A nanobody against the FAD assembly factor SdhE

The target was SdhE from a gammaproteobacterium: MSSPAAEYSELKWRCRRGMLELDILLNDYLDRHYATMSHEQGALFSEVLDYPDQVLLDLLLGNMQSSDVRVNSMITEIQKINQP

The starting nanobody, numbered sequentially along its chain, was: QVQLVESGGGLVQTGGSLRLSCAASGRTSSIRLMGWFRQAPGKEREFVSSILIRRGTEFYANSVKGRFTISRDNAKNTVYLQMNSLKAEDTAVYYCAADVKGSSPGGSYLQSEYWGQGTQVTVSS

The site combined acidic target residues, E47 and D50, with a largely nonpolar surface of Y51, P52, V55, L59 and M64 and a loop running through Q65 to S67. Nanobody F59 lay on the nonpolar surface, between residues 58 and 60, which hydrogen-bonded to the loop's backbone. Nanobody R55 formed a salt bridge with target E47.

All structures and binding outcomes described here came from computation, not experiment. Each design was built on the best so far, called the reference, and compared with it.

The first design, L33I with F59W and S104G, was predicted to destabilize the complex. Nanobody L33 had rested on target P52 and F59 on the nonpolar surface, while S104 had no steady partner. The variant could not be placed reliably, so crowding by the larger ring remained only a possibility. The reference was kept.

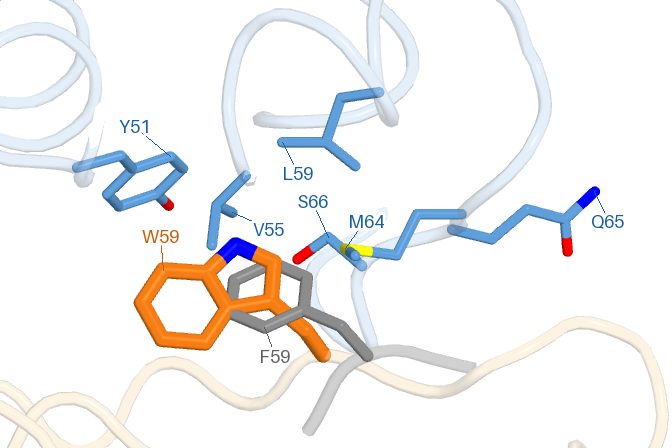
F59W beside target Y51, V55, L59 and M64, with the old side chain gray, the new one orange and target residues blue. Throughout, dashed lines are the polar contacts of just the one model drawn; some don't hold up in repeat predictions, and the text doesn't count them.

R32Y, G106S and S108L together left predicted affinity about level. Nanobody R32 had hydrogen-bonded to the backbone of target D50, and the other two had no stable contacts. The new pose was uncertain, and the mutations were dropped.

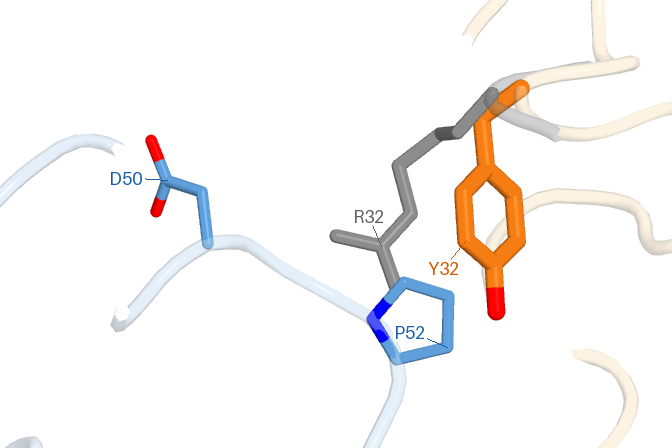
R32Y with target D50 and P52.

E58W alone was predicted to stabilize the complex greatly. This CDR2 position kept its backbone hydrogen bonds to target S67, and the indole now lay against that serine. Nanobody Y60 settled against target Q65, while nanobody K65 lost its hydrogen bond there. A broad ring probably covered the loop better than a flexible carboxylate, and removing negative charge near target D68 may have helped. This design became the reference.

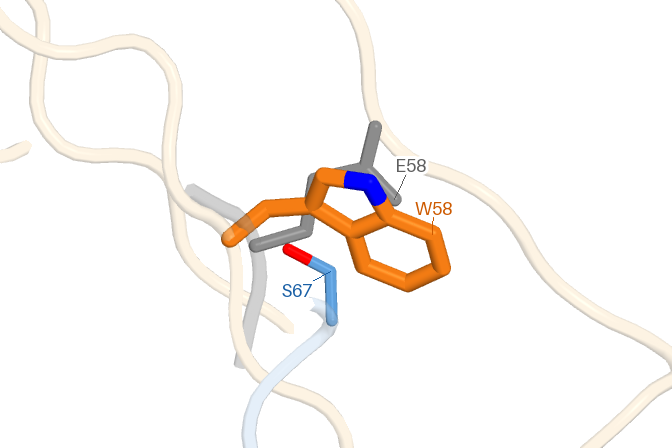
E58W with target S67.

With L52I, R55Y and K101R, predicted affinity rose. Nanobody I52 met target Y51 as leucine had, and R101, like the lysine, had no steady partner. Y55 gave up arginine's salt bridges to target E47 and D50, but lay against both and hydrogen-bonded to D50, which also gained a salt bridge from nanobody R54. That rearrangement was a plausible source of the gain, though no mutation was isolated. All three were carried forward.

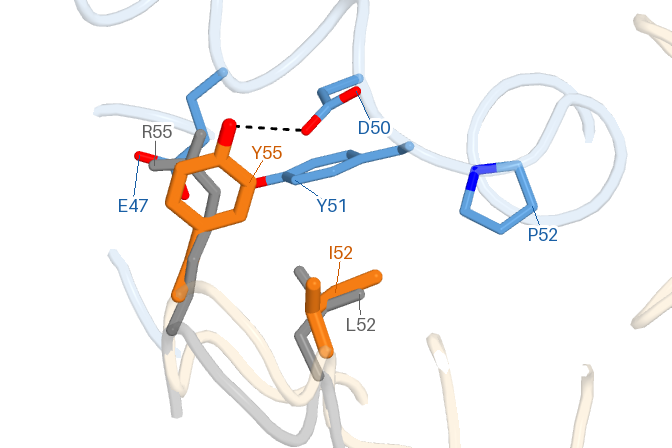
R55Y and L52I with target E47, D50, Y51 and P52.

The Y55E design was expected to be a much weaker binder. Tyrosine's contacts gave way to a carboxylate close to target E47, and the links from nanobody R54 to target D50 and from nanobody T57 to target E47 disappeared. Charge repulsion probably compounded the loss of the ring. Y55 stayed.

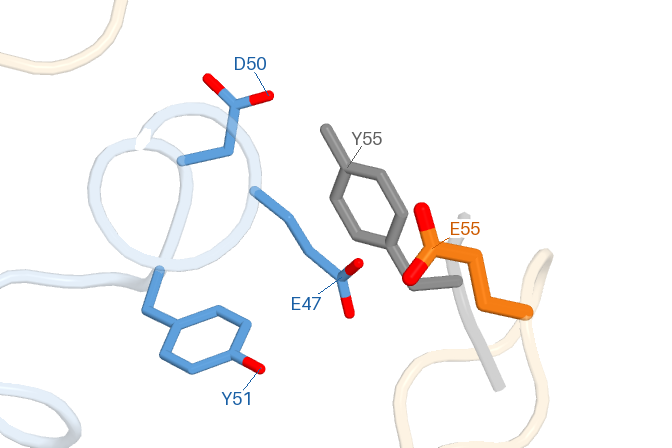
Y55E with target E47, D50 and Y51.

R54N, Y109N and L110Y made little difference to predicted affinity and were not adopted. Nanobody N54 lost the salt bridge to target D50, N109 touched target Q54 as tyrosine had, and Y110 lost leucine's faint contact with Q54. The salt bridge therefore seemed dispensable, unless the other mutations offset its loss.

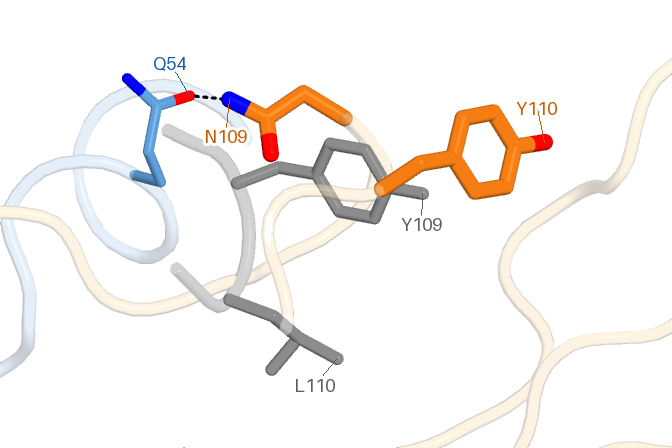
Y109N and L110Y with target Q54, the old nanobody overlaid on the new pose.

Y109A was likewise predicted to leave stability about unchanged. Alanine no longer reached target Q54, which suggested that this CDR3 contact contributed little. The reference stood.

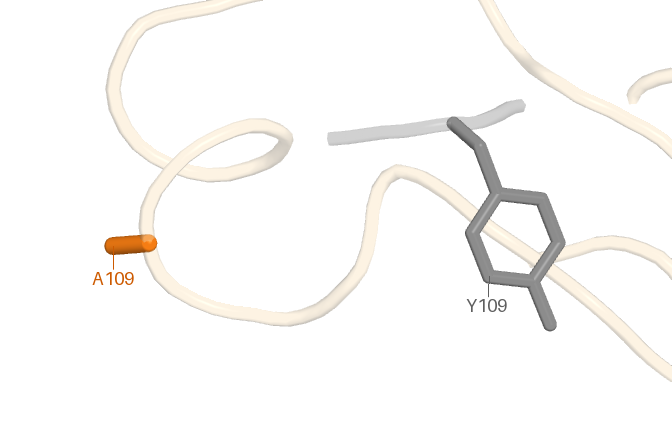
Y109A, the old nanobody overlaid on the new pose, with no target residue near enough to draw.

Three CDR3 mutations, P105R, G107H and E113R, yielded what was expected to be a stronger binder. Nanobody P105 and G107 had only grazed target D53. Now R105 brushed target W13 and R14, and H107 lay against W13, while position 113 remained unengaged. Hydrogen bonds also formed from nanobody R32 to the target D50 backbone and from nanobody S108 to target D53. The imidazole may have supplied a surface that glycine could not, but the credit belonged to the set, which became the reference.

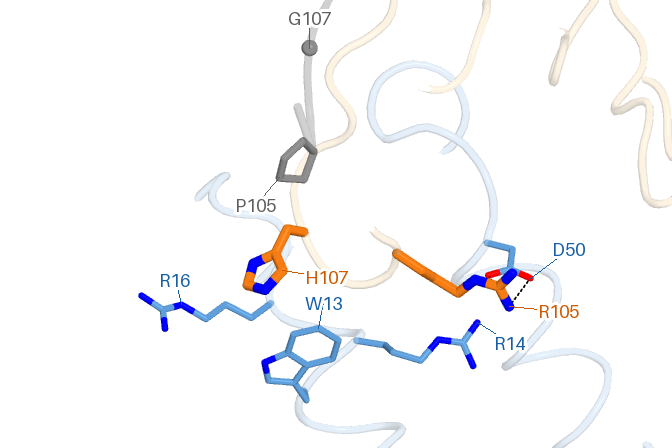
G107H and P105R with target W13, R14, R16 and D50, the old nanobody overlaid on the new pose.

R32V, S108G, L110R and Q111D were jointly predicted to stabilize the complex. Nanobody V32 lost the bond to target D50, and G108 lost those to target R17 and D53, keeping only slight contacts with P52 and R16, respectively. D111 touched target P52 less than glutamine had, and position 110 still had no partner. These losses did not explain the gain, but nanobody L33 now rested on target P52 and H107 hydrogen-bonded to target R16, so the loops may have settled more favorably. All four were retained.

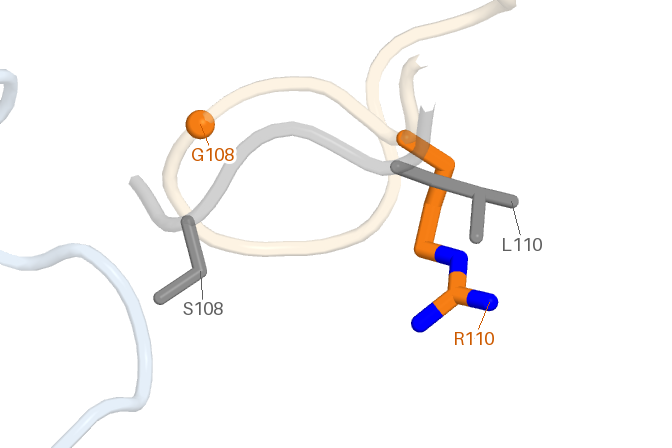
S108G and L110R, the old nanobody overlaid on the new pose, with no target residue near enough to draw.

Predicted affinity fell sharply with L33V, F59Y, D99Y and H107Y. Nanobody L33 had covered target P52 and V55, D99 had skimmed P52, and H107 had engaged target W13 and R16. A hydroxyl added to F59 might have suited its largely nonpolar surroundings poorly, but without a dependable pose no cause could be assigned. The set was discarded.

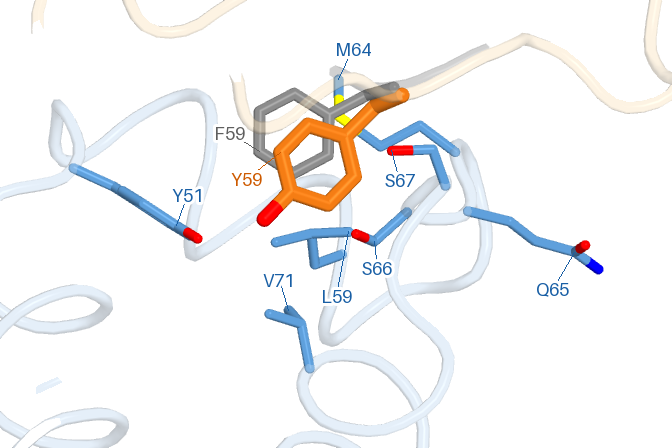
F59Y with target Y51, L59, M64 and neighbors, the variant overlaid on the earlier pose.

Y55R, W58E and H107G, all returns to starting residues, were predicted to destabilize the complex severely. They removed the rings that had met target E47 and D50, S67, and W13 and R16, respectively. No reliable pose emerged, although the outcome agreed with the earlier gain from W58 alone. The reference was unchanged.

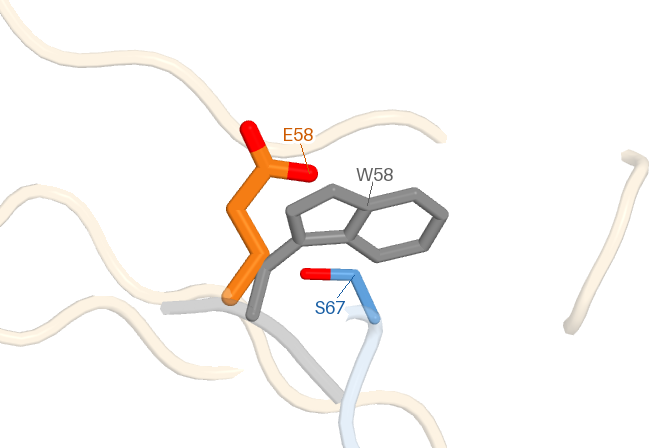
W58E with target S67.

The design carrying L33G, T57R and R101K was expected to bind far more weakly and was set aside. Nanobody G33 lost target P52 and V55, although V32 and I52 partly filled in. R57 traded threonine's hydrogen bond to target E47 for salt bridges with E47 and D68 and contact with V71, but approached target R70. K101 lost the bond that R101 had by then formed to the target D50 backbone, and neared target R17. Nanobody F59, Y60 and H107 also lost contacts. The new salt bridges apparently could not offset poorer packing and the like charges.

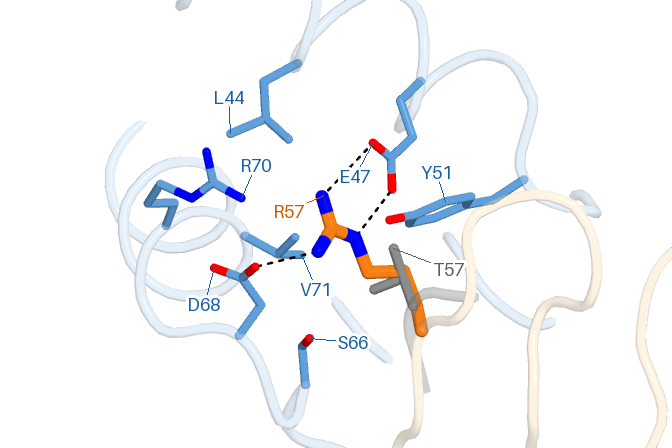
T57R with target E47, D68, R70 and V71.

Y55M by itself lowered predicted affinity steeply. Methionine still lay against target E47 and D50 and also reached Y51, but could not replace the hydroxyl's bond to D50. Hydrogen bonds from nanobody T57, R101 and H107 vanished too. Nonpolar bulk thus seemed insufficient, and tyrosine, which was kept, probably helped to position the wider interface.

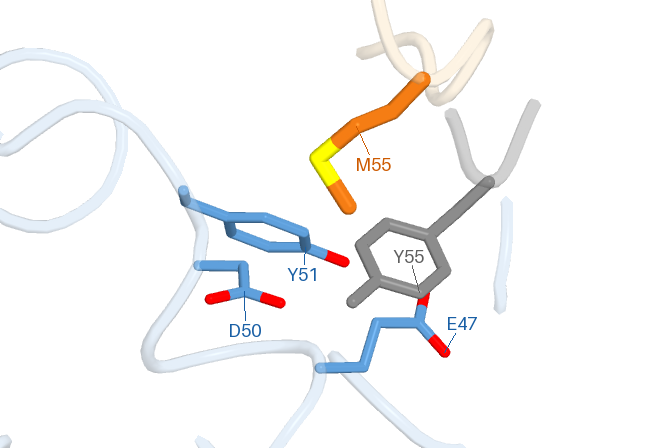
Y55M with target E47, D50 and Y51.

Y55F, T57S and F59S were predicted to destabilize the complex strongly. They removed the hydroxyl bonded to target D50, trimmed the residue bonded to target E47, and stripped the ring from the nonpolar surface. With the pose unresolved, these effects could not be separated, and none of the mutations was kept.

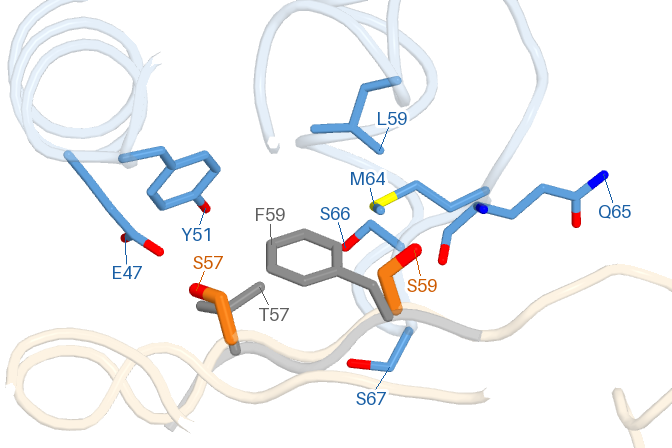
F59S and T57S with target E47, Y51, L59 and M64, the variant overlaid on the earlier pose.

For L33V, Y55I and R101E, predicted affinity dropped far below that of the reference, which stood. The shorter nanobody V33 only grazed target P52 and V55, I55 left target E47 and D50 for a faint contact with Y51, and E101 lost the bond to the D50 backbone. The R54 salt bridge and H107 hydrogen bond also went. The result again fitted a preference for tyrosine at 55, without isolating it.

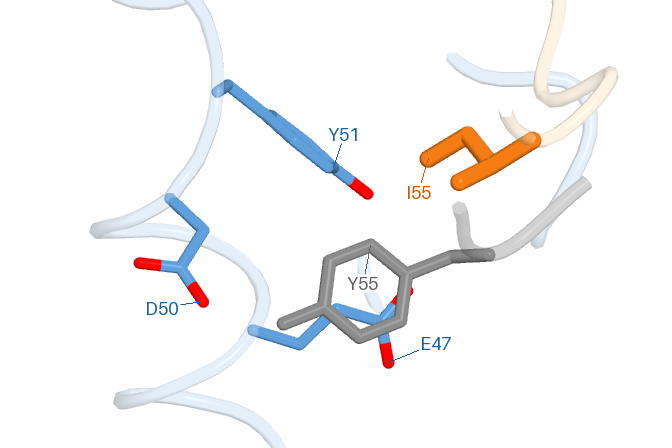
Y55I with target E47, D50 and Y51.

G108R left predicted affinity essentially where it was. Glycine had skimmed target R16, whereas arginine lay against target R17, where like charges may have cancelled any benefit of added contact. Glycine was retained.

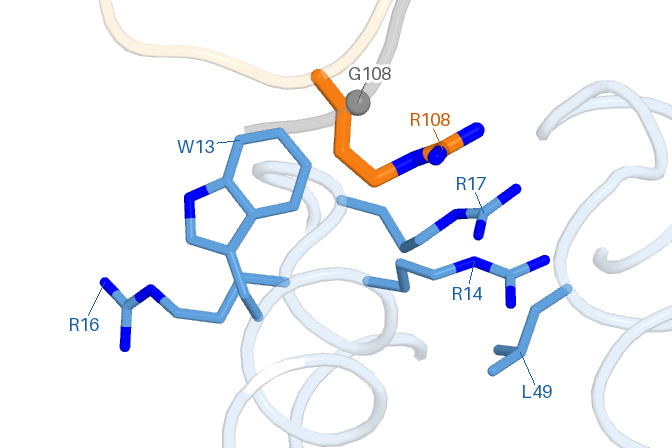
G108R with target W13, R14, R16 and R17.

The best design overall, reached with R32V, S108G, L110R and Q111D, had a confidently modelled interface and was expected to be a far stronger binder than the starting nanobody: QVQLVESGGGLVQTGGSLRLSCAASGRTSSIVLMGWFRQAPGKEREFVSSIIIRYGTWFYANSVKGRFTISRDNAKNTVYLQMNSLKAEDTAVYYCAADVRGSSRGHGYRDSRYWGQGTQVTVSS

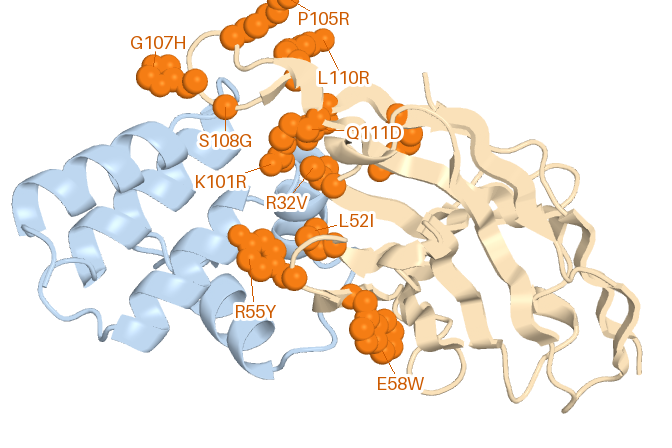
The final complex, with the target pale blue, the nanobody pale orange and side chains that differ from the start as orange spheres.

The predictions favored an interface centered on CDR2. Single mutations gave the clearest support to tryptophan at nanobody position 58, against target S67, and to tyrosine at 55, whose ring covered target E47 and D50 while its hydroxyl bonded to D50. Combined mutations were consistent with keeping phenylalanine at 59 on the nonpolar surface, leucine at 33 over target P52 and V55, a small hydrogen-bonding threonine at 57, arginine at 101 by the target D50 backbone, and histidine at 107 against target W13 and R16. Nanobody positions 108 and 109 appeared tolerant. The predictions disfavored acidic residues at 55 or 58, aliphatic replacements for Y55, and designs that shortened L33 or altered F59, even where new salt bridges formed elsewhere.